RuvC is a nuclease that cuts Holliday junctions, the four-way DNA structures formed during recombination. The nanobody described here was modelled against an exposed RuvC loop rich in aromatic and acidic residues, along with a neighbouring strand and nearby helices.

The target sequence: MGKYLYGLDLSLSCTGVTIYDLEEKEFVYIGSLNTEKVKKKKDLYHNALKLKDIHDWLKGLKEKFPPQIVTIERGFSRFNTATQTIYRVHGIANLLFHDVNQIYYPPKTVKEAIYKGDATKAQVQKIIRNNFVYIEFENEDESDSFAVALTYLIKNDLIKFEKPIVEKKKRKTKETKKGKAKLEDF

The starting nanobody: QVQLVESGGGMVQPGGSLRLSCAASGFFFDLTRMSWVRRAPGKGPEWVSTISGDSGFTSYADSVKGRFTISRDNAKNTLYLQMNSLKPEDTALYYCARGAQGPLSGGGGHWGQGTQVTVSS

Predicted starting complex, target first:
Amino acid sequence: MGKYLYGLDLSLSCTGVTIYDLEEKEFVYIGSLNTEKVKKKKDLYHNALKLKDIHDWLKGLKEKFPPQIVTIERGFSRFNTATQTIYRVHGIANLLFHDVNQIYYPPKTVKEAIYKGDATKAQVQKIIRNNFVYIEFENEDESDSFAVALTYLIKNDLIKFEKPIVEKKKRKTKETKKGKAKLEDF
Amino acid sequence: QVQLVESGGGMVQPGGSLRLSCAASGFFFDLTRMSWVRRAPGKGPEWVSTISGDSGFTSYADSVKGRFTISRDNAKNTLYLQMNSLKPEDTALYYCARGAQGPLSGGGGHWGQGTQVTVSS
Repeated sequence: MGKYLYGLDLSLSCTGVTIYDLEEKEFVYIGSLNTEKVKKKKDLYHNALKLKDIHDWLKGLKEKFPPQIVTIERGFSRFNTATQTIYRVHGIANLLFHDVNQIYYPPKTVKEAIYKGDATKAQVQKIIRNNFVYIEFENEDESDSFAVALTYLIKNDLIKFEKPIVEKKKRKTKETKKGKAKLEDF
Repeated sequence: QVQLVESGGGMVQPGGSLRLSCAASGFFFDLTRMSWVRRAPGKGPEWVSTISGDSGFTSYADSVKGRFTISRDNAKNTLYLQMNSLKPEDTALYYCARGAQGPLSGGGGHWGQGTQVTVSS
């Protein structure tokens, strides 16, 4: 029985993971694994060595932080090698977490939970930063994984989160002040 | 259970130095990103610095960059903050923290009692 929420940003070159303690209600791990340091070995498929490192890393995390739920960002369906490679990493994660509820979020869903469906990464990161005393990411894979985990928390009312409204011109708001701020106020 | 105990604060003159320590227990310290956060009298919390579990990533607030150094000793489960060239505006209660902490997060997070740093002429 696990008590942790995982947010996964899966890719072969750099996978991001964010872990939230659902009982203590705090983020306990934010990190990424960069596979560029994986050494080539004669007669071995190099991508398999990278996949093995990702698997071993995720397995180690699973042992220390037993998940209750794993959230994963769904990649785009595109005809290219990068998309195919990303979904091999998904296969590793799906198998490892086979005994845990796995929820997929499209990128649009993640952005909409935080701001709006066509938000830029910069806008998403700005809104996240304004909701925390501190949040510091080493790279985009960490921030992407954080956004995935955060989406689950927001959608299930497990975290207090303020997002800016999408402004429409000529709209007069009668004194409704729900504490909502515009993007520029962030 | 998670425990964070800060120490090493005190009174110093402007330009002085202090080294803060944070003893951690109850969690996998060597995997955990750690931060220093401070709260000046009558003000909200202010982020100071962050270090990754393996010390490979560090980051600092602009106000302390070049003067403060974050470090950790994973064998001793201890986080450090070396503070040099201290200014009166560094006067605050200093806390160590794990993960991400925020006033709007809706979670409590685990804070120690803090250690007071007072810089006065």

Residues are numbered sequentially along each chain, rather than by an antibody scheme. Nothing was measured in the lab: all structures and binding effects are computational predictions. Each mutant was built on the baseline, the best design up to that point.

The first mutant made two CDR2 mutations, S52N and F57W. Ser52 had no stable target contact, while Phe57 lay against RuvC's Glu136, Phe137 and Glu138. The pair was predicted to be beneficial and became the baseline. Trp57 covered the same residues, and Asn52 gained a hydrogen bond to the target's Glu138. The broader ring, the longer polar side chain or both may have been responsible.

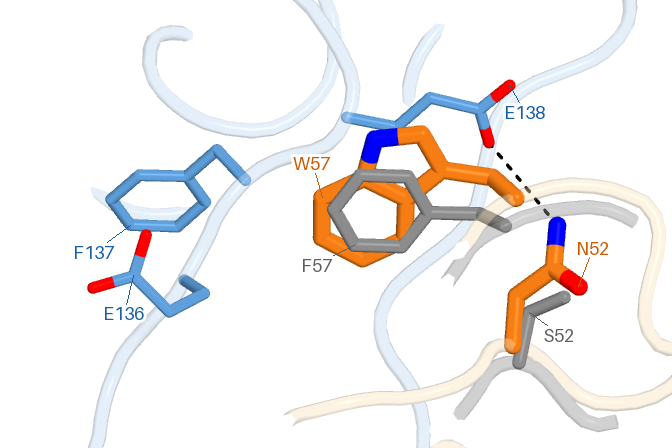
S52N and F57W beside RuvC's Glu136, Phe137 and Glu138, with old side chains in gray, new ones in orange and target residues in blue. Each close-up shows one of several predicted models, with close polar atoms joined by dashes; the text follows the consensus of the predictions, so the two can differ.

In CDR1, F28Q replaced a ring resting on the target's Lys64 and Phe65. This was expected to hurt. Gln28 kept only the Phe65 contact, and several contacts elsewhere disappeared. A polar amide probably covers this helical patch less well than phenylalanine.

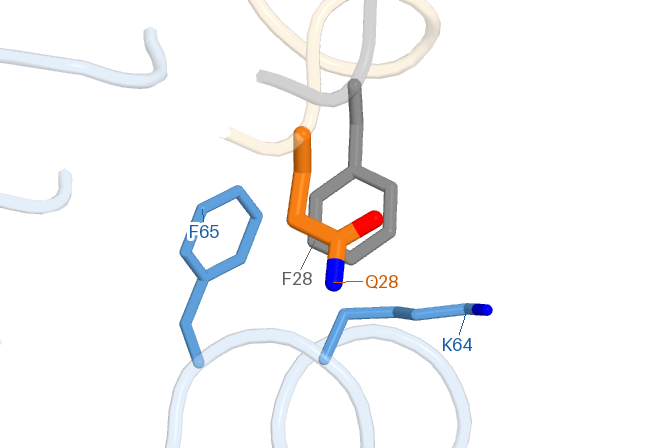
F28Q next to the target's Lys64 and Phe65.

A97Y enlarged an alanine at the base of CDR3 that sat against RuvC's Tyr134. The prediction was strongly deleterious. Tyr97 found no lasting contact, and the binder's Arg98 lost its backbone hydrogen bond to Tyr134, suggesting there was no room for another ring.

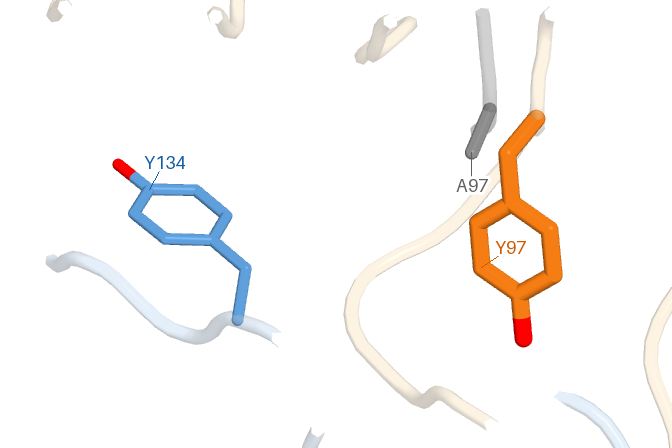
A97Y with the target's Tyr134.

R33D in CDR1 came with A100S in CDR3. Arg33 had touched RuvC's Ile30, hydrogen-bonded to the Glu136 backbone and formed a salt bridge with Glu142; Ala100 nestled among the target's Phe27, Ile135 and Phe146. The combination was expected to hurt badly, and the nanobody could no longer be placed reliably. Aspartate may repel Glu142, and serine may suit a greasy pocket poorly, but their effects could not be separated.

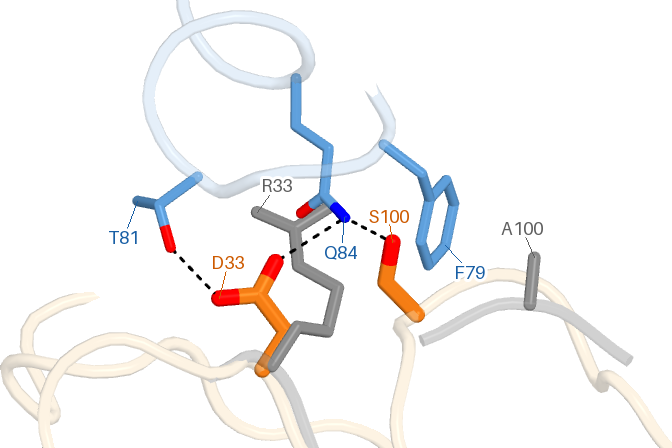
R33D and A100S near RuvC's Phe79, Thr81 and Gln84, with the old binder laid onto the new pose.

L104Q and G106S altered two CDR3 residues with no consistent target contact in this baseline. The result was predicted to be neutral. Gln104 only grazed RuvC's Lys160, and Ser106 its Lys25, probably too lightly to matter, and neither was kept.

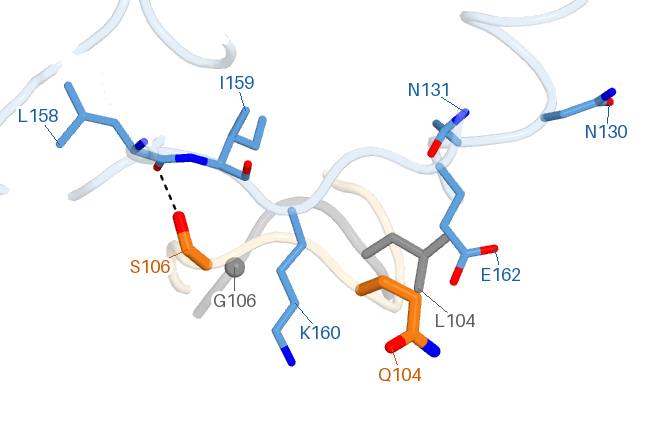
L104Q and G106S near the target's Asn131, Ile159 and Lys160.

Next, W57Y was paired with R98K in CDR3. Trp57 covered RuvC's Glu136 to Glu138, while Arg98 made a salt bridge to its Glu26 and a backbone hydrogen bond to Tyr134. These mutations were predicted to be highly deleterious, leaving no trustworthy pose. Both preserved the general chemistry, so exact shape or reach may matter at one or both positions.

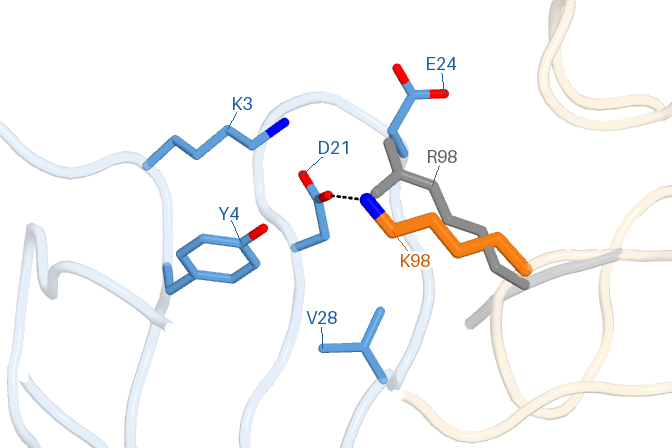
R98K near RuvC's Asp21, Glu24 and Val28, with the old binder superimposed on the new pose.

S105W put a large ring at a CDR3 position with no regular partner on the target. It was expected to make no real difference and was not retained. Trp105 merely brushed RuvC's Lys160, apparently finding no pocket to fill.

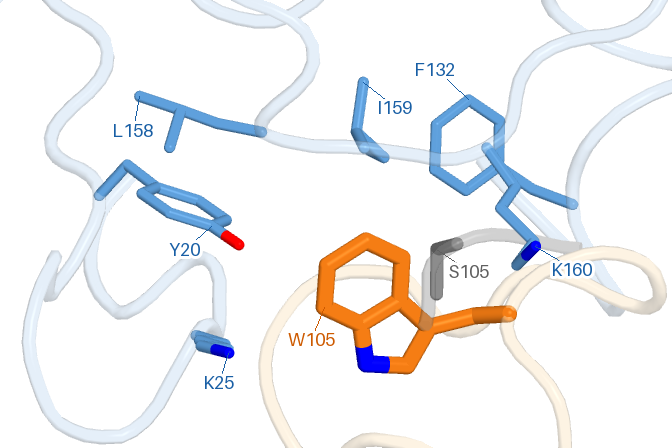
S105W near the target's Leu158, Ile159 and Lys160.

A100V added two methyl groups to the alanine facing RuvC's Phe27, Ile135 and Phe146. The prediction was neutral, so alanine stayed. Valine kept those neighbours and also reached the target's Ile30 and Phe132. The pocket seemed to tolerate modest growth without rewarding it.

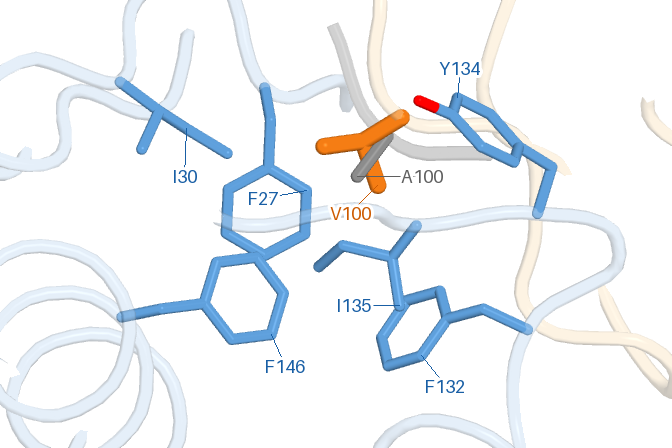
A100V among RuvC's Phe27, Ile30, Phe132, Ile135 and Phe146.

With L104T, the unengaged CDR3 leucine became smaller and polar. This was expected neither to help nor to hurt, and the baseline stood. Thr104 hydrogen-bonded to the backbone of RuvC's Asn131, perhaps just replacing a bond to water.

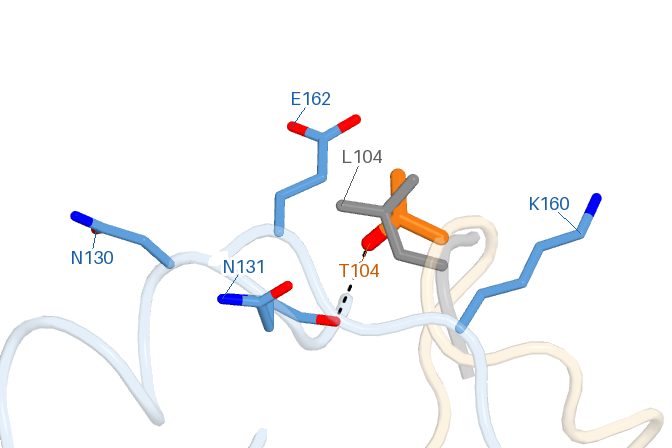
L104T near the target's Asn130, Asn131 and Lys160.

A100W placed the largest side chain where alanine met RuvC's Phe27, Ile135 and Phe146. It was predicted to be deleterious. Trp100 retained only Phe27, which suggests that a pocket roomy enough for valine could not admit an indole ring.

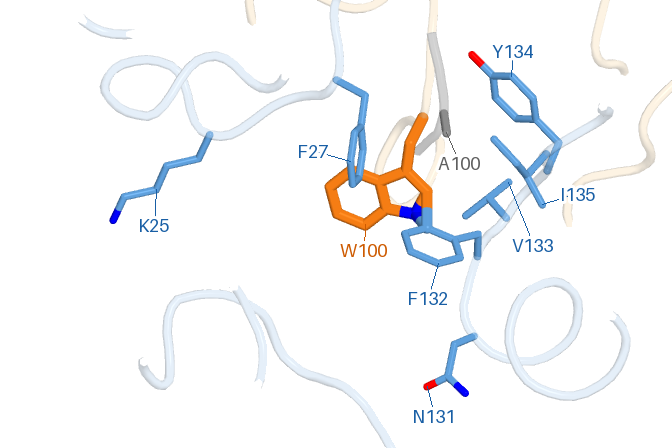
A100W with RuvC's Phe27, Phe132 and Ile135.

S35A removed the hydroxyl from a CDR1 serine lying against the target's Tyr134. The mutation was expected to help, and it joined the baseline. Ala35 still touched Tyr134, where a methyl group may suit the ring better than a partly buried hydroxyl. Contacts also shifted elsewhere: the binder's Pro103 gained RuvC's Phe132 and Ile159, while Asn52 lost its bond to the target's Glu138.

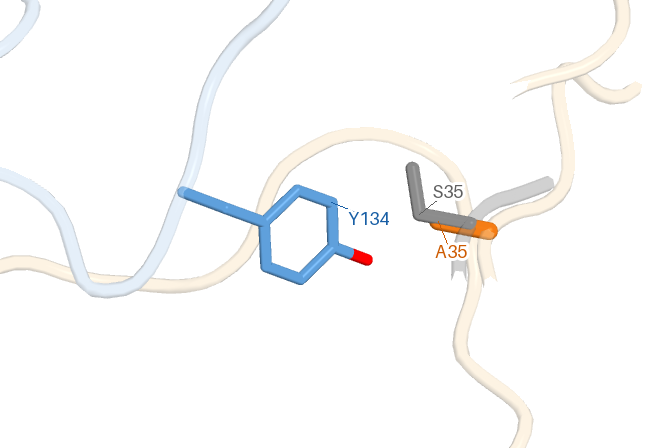
S35A beside the target's Tyr134.

F28E was then combined with L104Q. Phe28 rested on RuvC's Lys64 and Phe65, and Leu104 now touched its Phe132 and Val133 and shared a backbone hydrogen bond with Asn131. The prediction was deleterious. Glu28 kept Phe65 and formed a salt bridge with Lys64, while Gln104 only skimmed the target's Leu158 to Lys160. The new charge pair apparently could not offset lost hydrophobic packing at one or both sites.

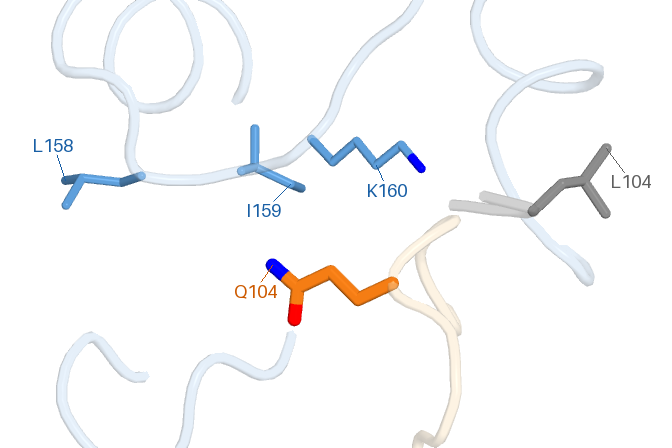
L104Q near RuvC's Leu158, Ile159 and Lys160, with the old binder overlaid on the new pose.

T32A trimmed a CDR1 threonine in glancing contact with RuvC's Val28. Its predicted effect was neutral, and it was not adopted. Ala32 had no persistent contact, consistent with a peripheral position.

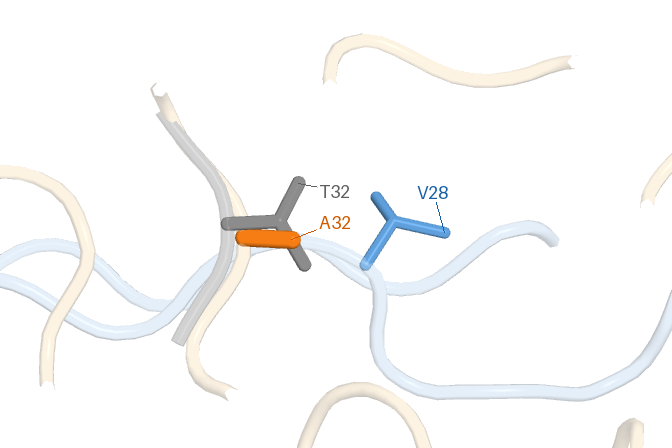
T32A near the target's Val28.

Another mutant joined R33K to P103R in CDR3. Arg33 bonded to RuvC's Glu142 and the Glu136 backbone, while Pro103 leaned on its Phe132, Ile159 and Lys160. Together they were predicted to be beneficial and were carried forward. Lys33 preserved the Glu142 salt bridge and touched the target's Ile30. Arg103 hydrogen-bonded to the backbone of RuvC's Asn130 and Phe132, and its main chain paired with that of Asn131. The binder's Asn52 also regained its bond to Glu138. Arginine's several donors suit a loop's exposed carbonyls, a plausible source of the gain, though neither mutation was tried alone.

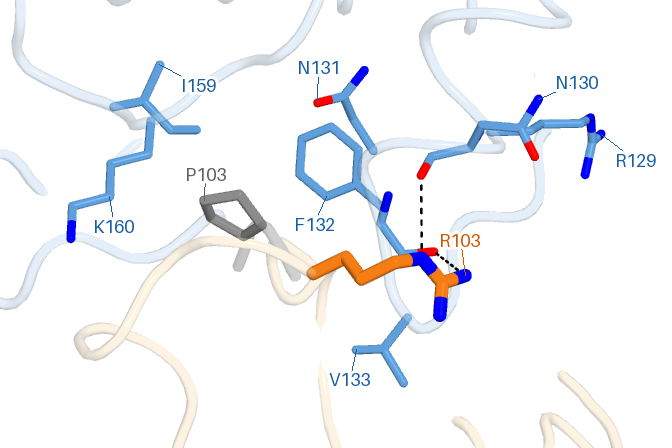
P103R alongside RuvC's Asn130, Asn131 and Phe132.

N52Y swapped the asparagine bonded to the target's Glu138 for an aromatic residue. This was expected to hurt severely, and no dependable pose emerged. Since earlier designs managed without that bond, tyrosine's bulk was the likelier problem.

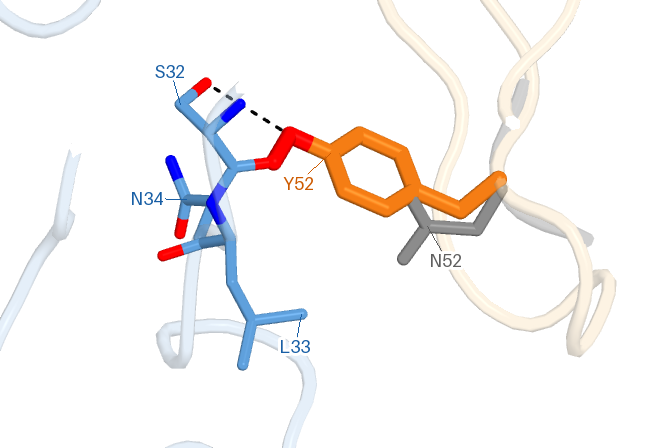
N52Y near RuvC's Ser32, Leu33 and Asn34, with the old binder laid onto the new pose.

G108A added a methyl group to a CDR3 glycine that had no firm target contact. It was predicted to be neutral and was left out. Ala108 was similarly unengaged, which probably explains the result.

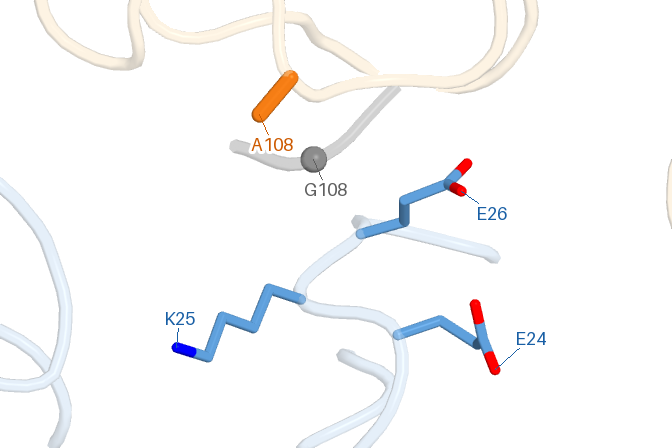
G108A near the target's Glu24, Lys25 and Glu26.

F28N was paired with G99Q in CDR3. Phe28 covered RuvC's Lys64 and Phe65, whereas Gly99 scarcely reached its Phe27 and Tyr134. The mutant was expected to hurt binding. Gln99 made new contacts, including hydrogen bonds to the backbone of the target's Val28 and Ile30, but Asn28 lost touch with Lys64. The resemblance to F28Q points to the missing ring, although Gln99's own effect remained unknown.

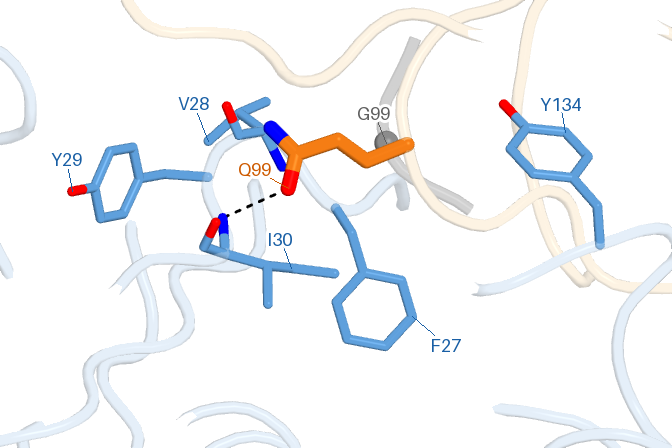
G99Q with RuvC's Val28, Tyr29, Ile30 and Tyr134.

The best design overall carried R33K, S35A, S52N, F57W and P103R, and was predicted to be far better than the starting nanobody.

Its sequence: QVQLVESGGGMVQPGGSLRLSCAASGFFFDLTKMAWVRRAPGKGPEWVSTINGDSGWTSYADSVKGRFTISRDNAKNTLYLQMNSLKPEDTALYYCARGAQGRLSGGGGHWGQGTQVTVSS

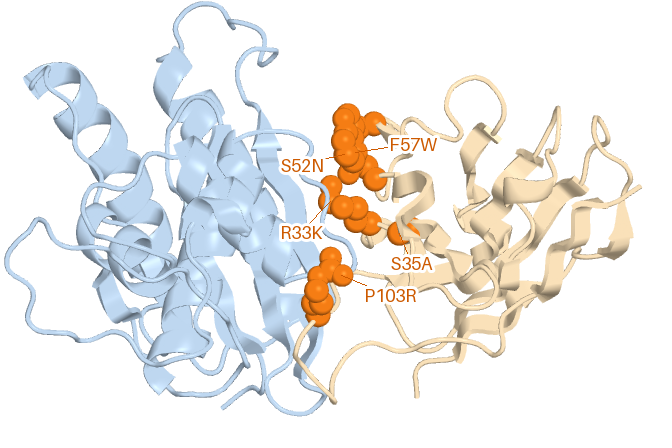
The whole final complex, with RuvC in pale blue, the nanobody in pale orange and the mutated side chains as orange spheres.

The predictions favor a binder that fits closely around RuvC's Tyr134, using small alanines at positions 35 and 97 alongside the framework's Val37, Trp47 and Trp111. They favor aromatic cover from Phe28 over the target's Lys64 and Phe65, and from Trp57 over its Glu136 to Glu138, with alanine or valine at binder position 100. The preferred polar partners are a positive residue at 33 for RuvC's Glu142, Arg98 for its Glu26, a compact Asn52 for its Glu138, and Arg103 for the loop backbone.

The things to avoid are large rings at binder positions 52, 97 and 100, polar replacements for Phe28, and the combinations R33D with A100S and W57Y with R98K. Mutations at 32, 104 to 106 and 108 offered no predicted gain, and extra contacts alone were no guarantee of one.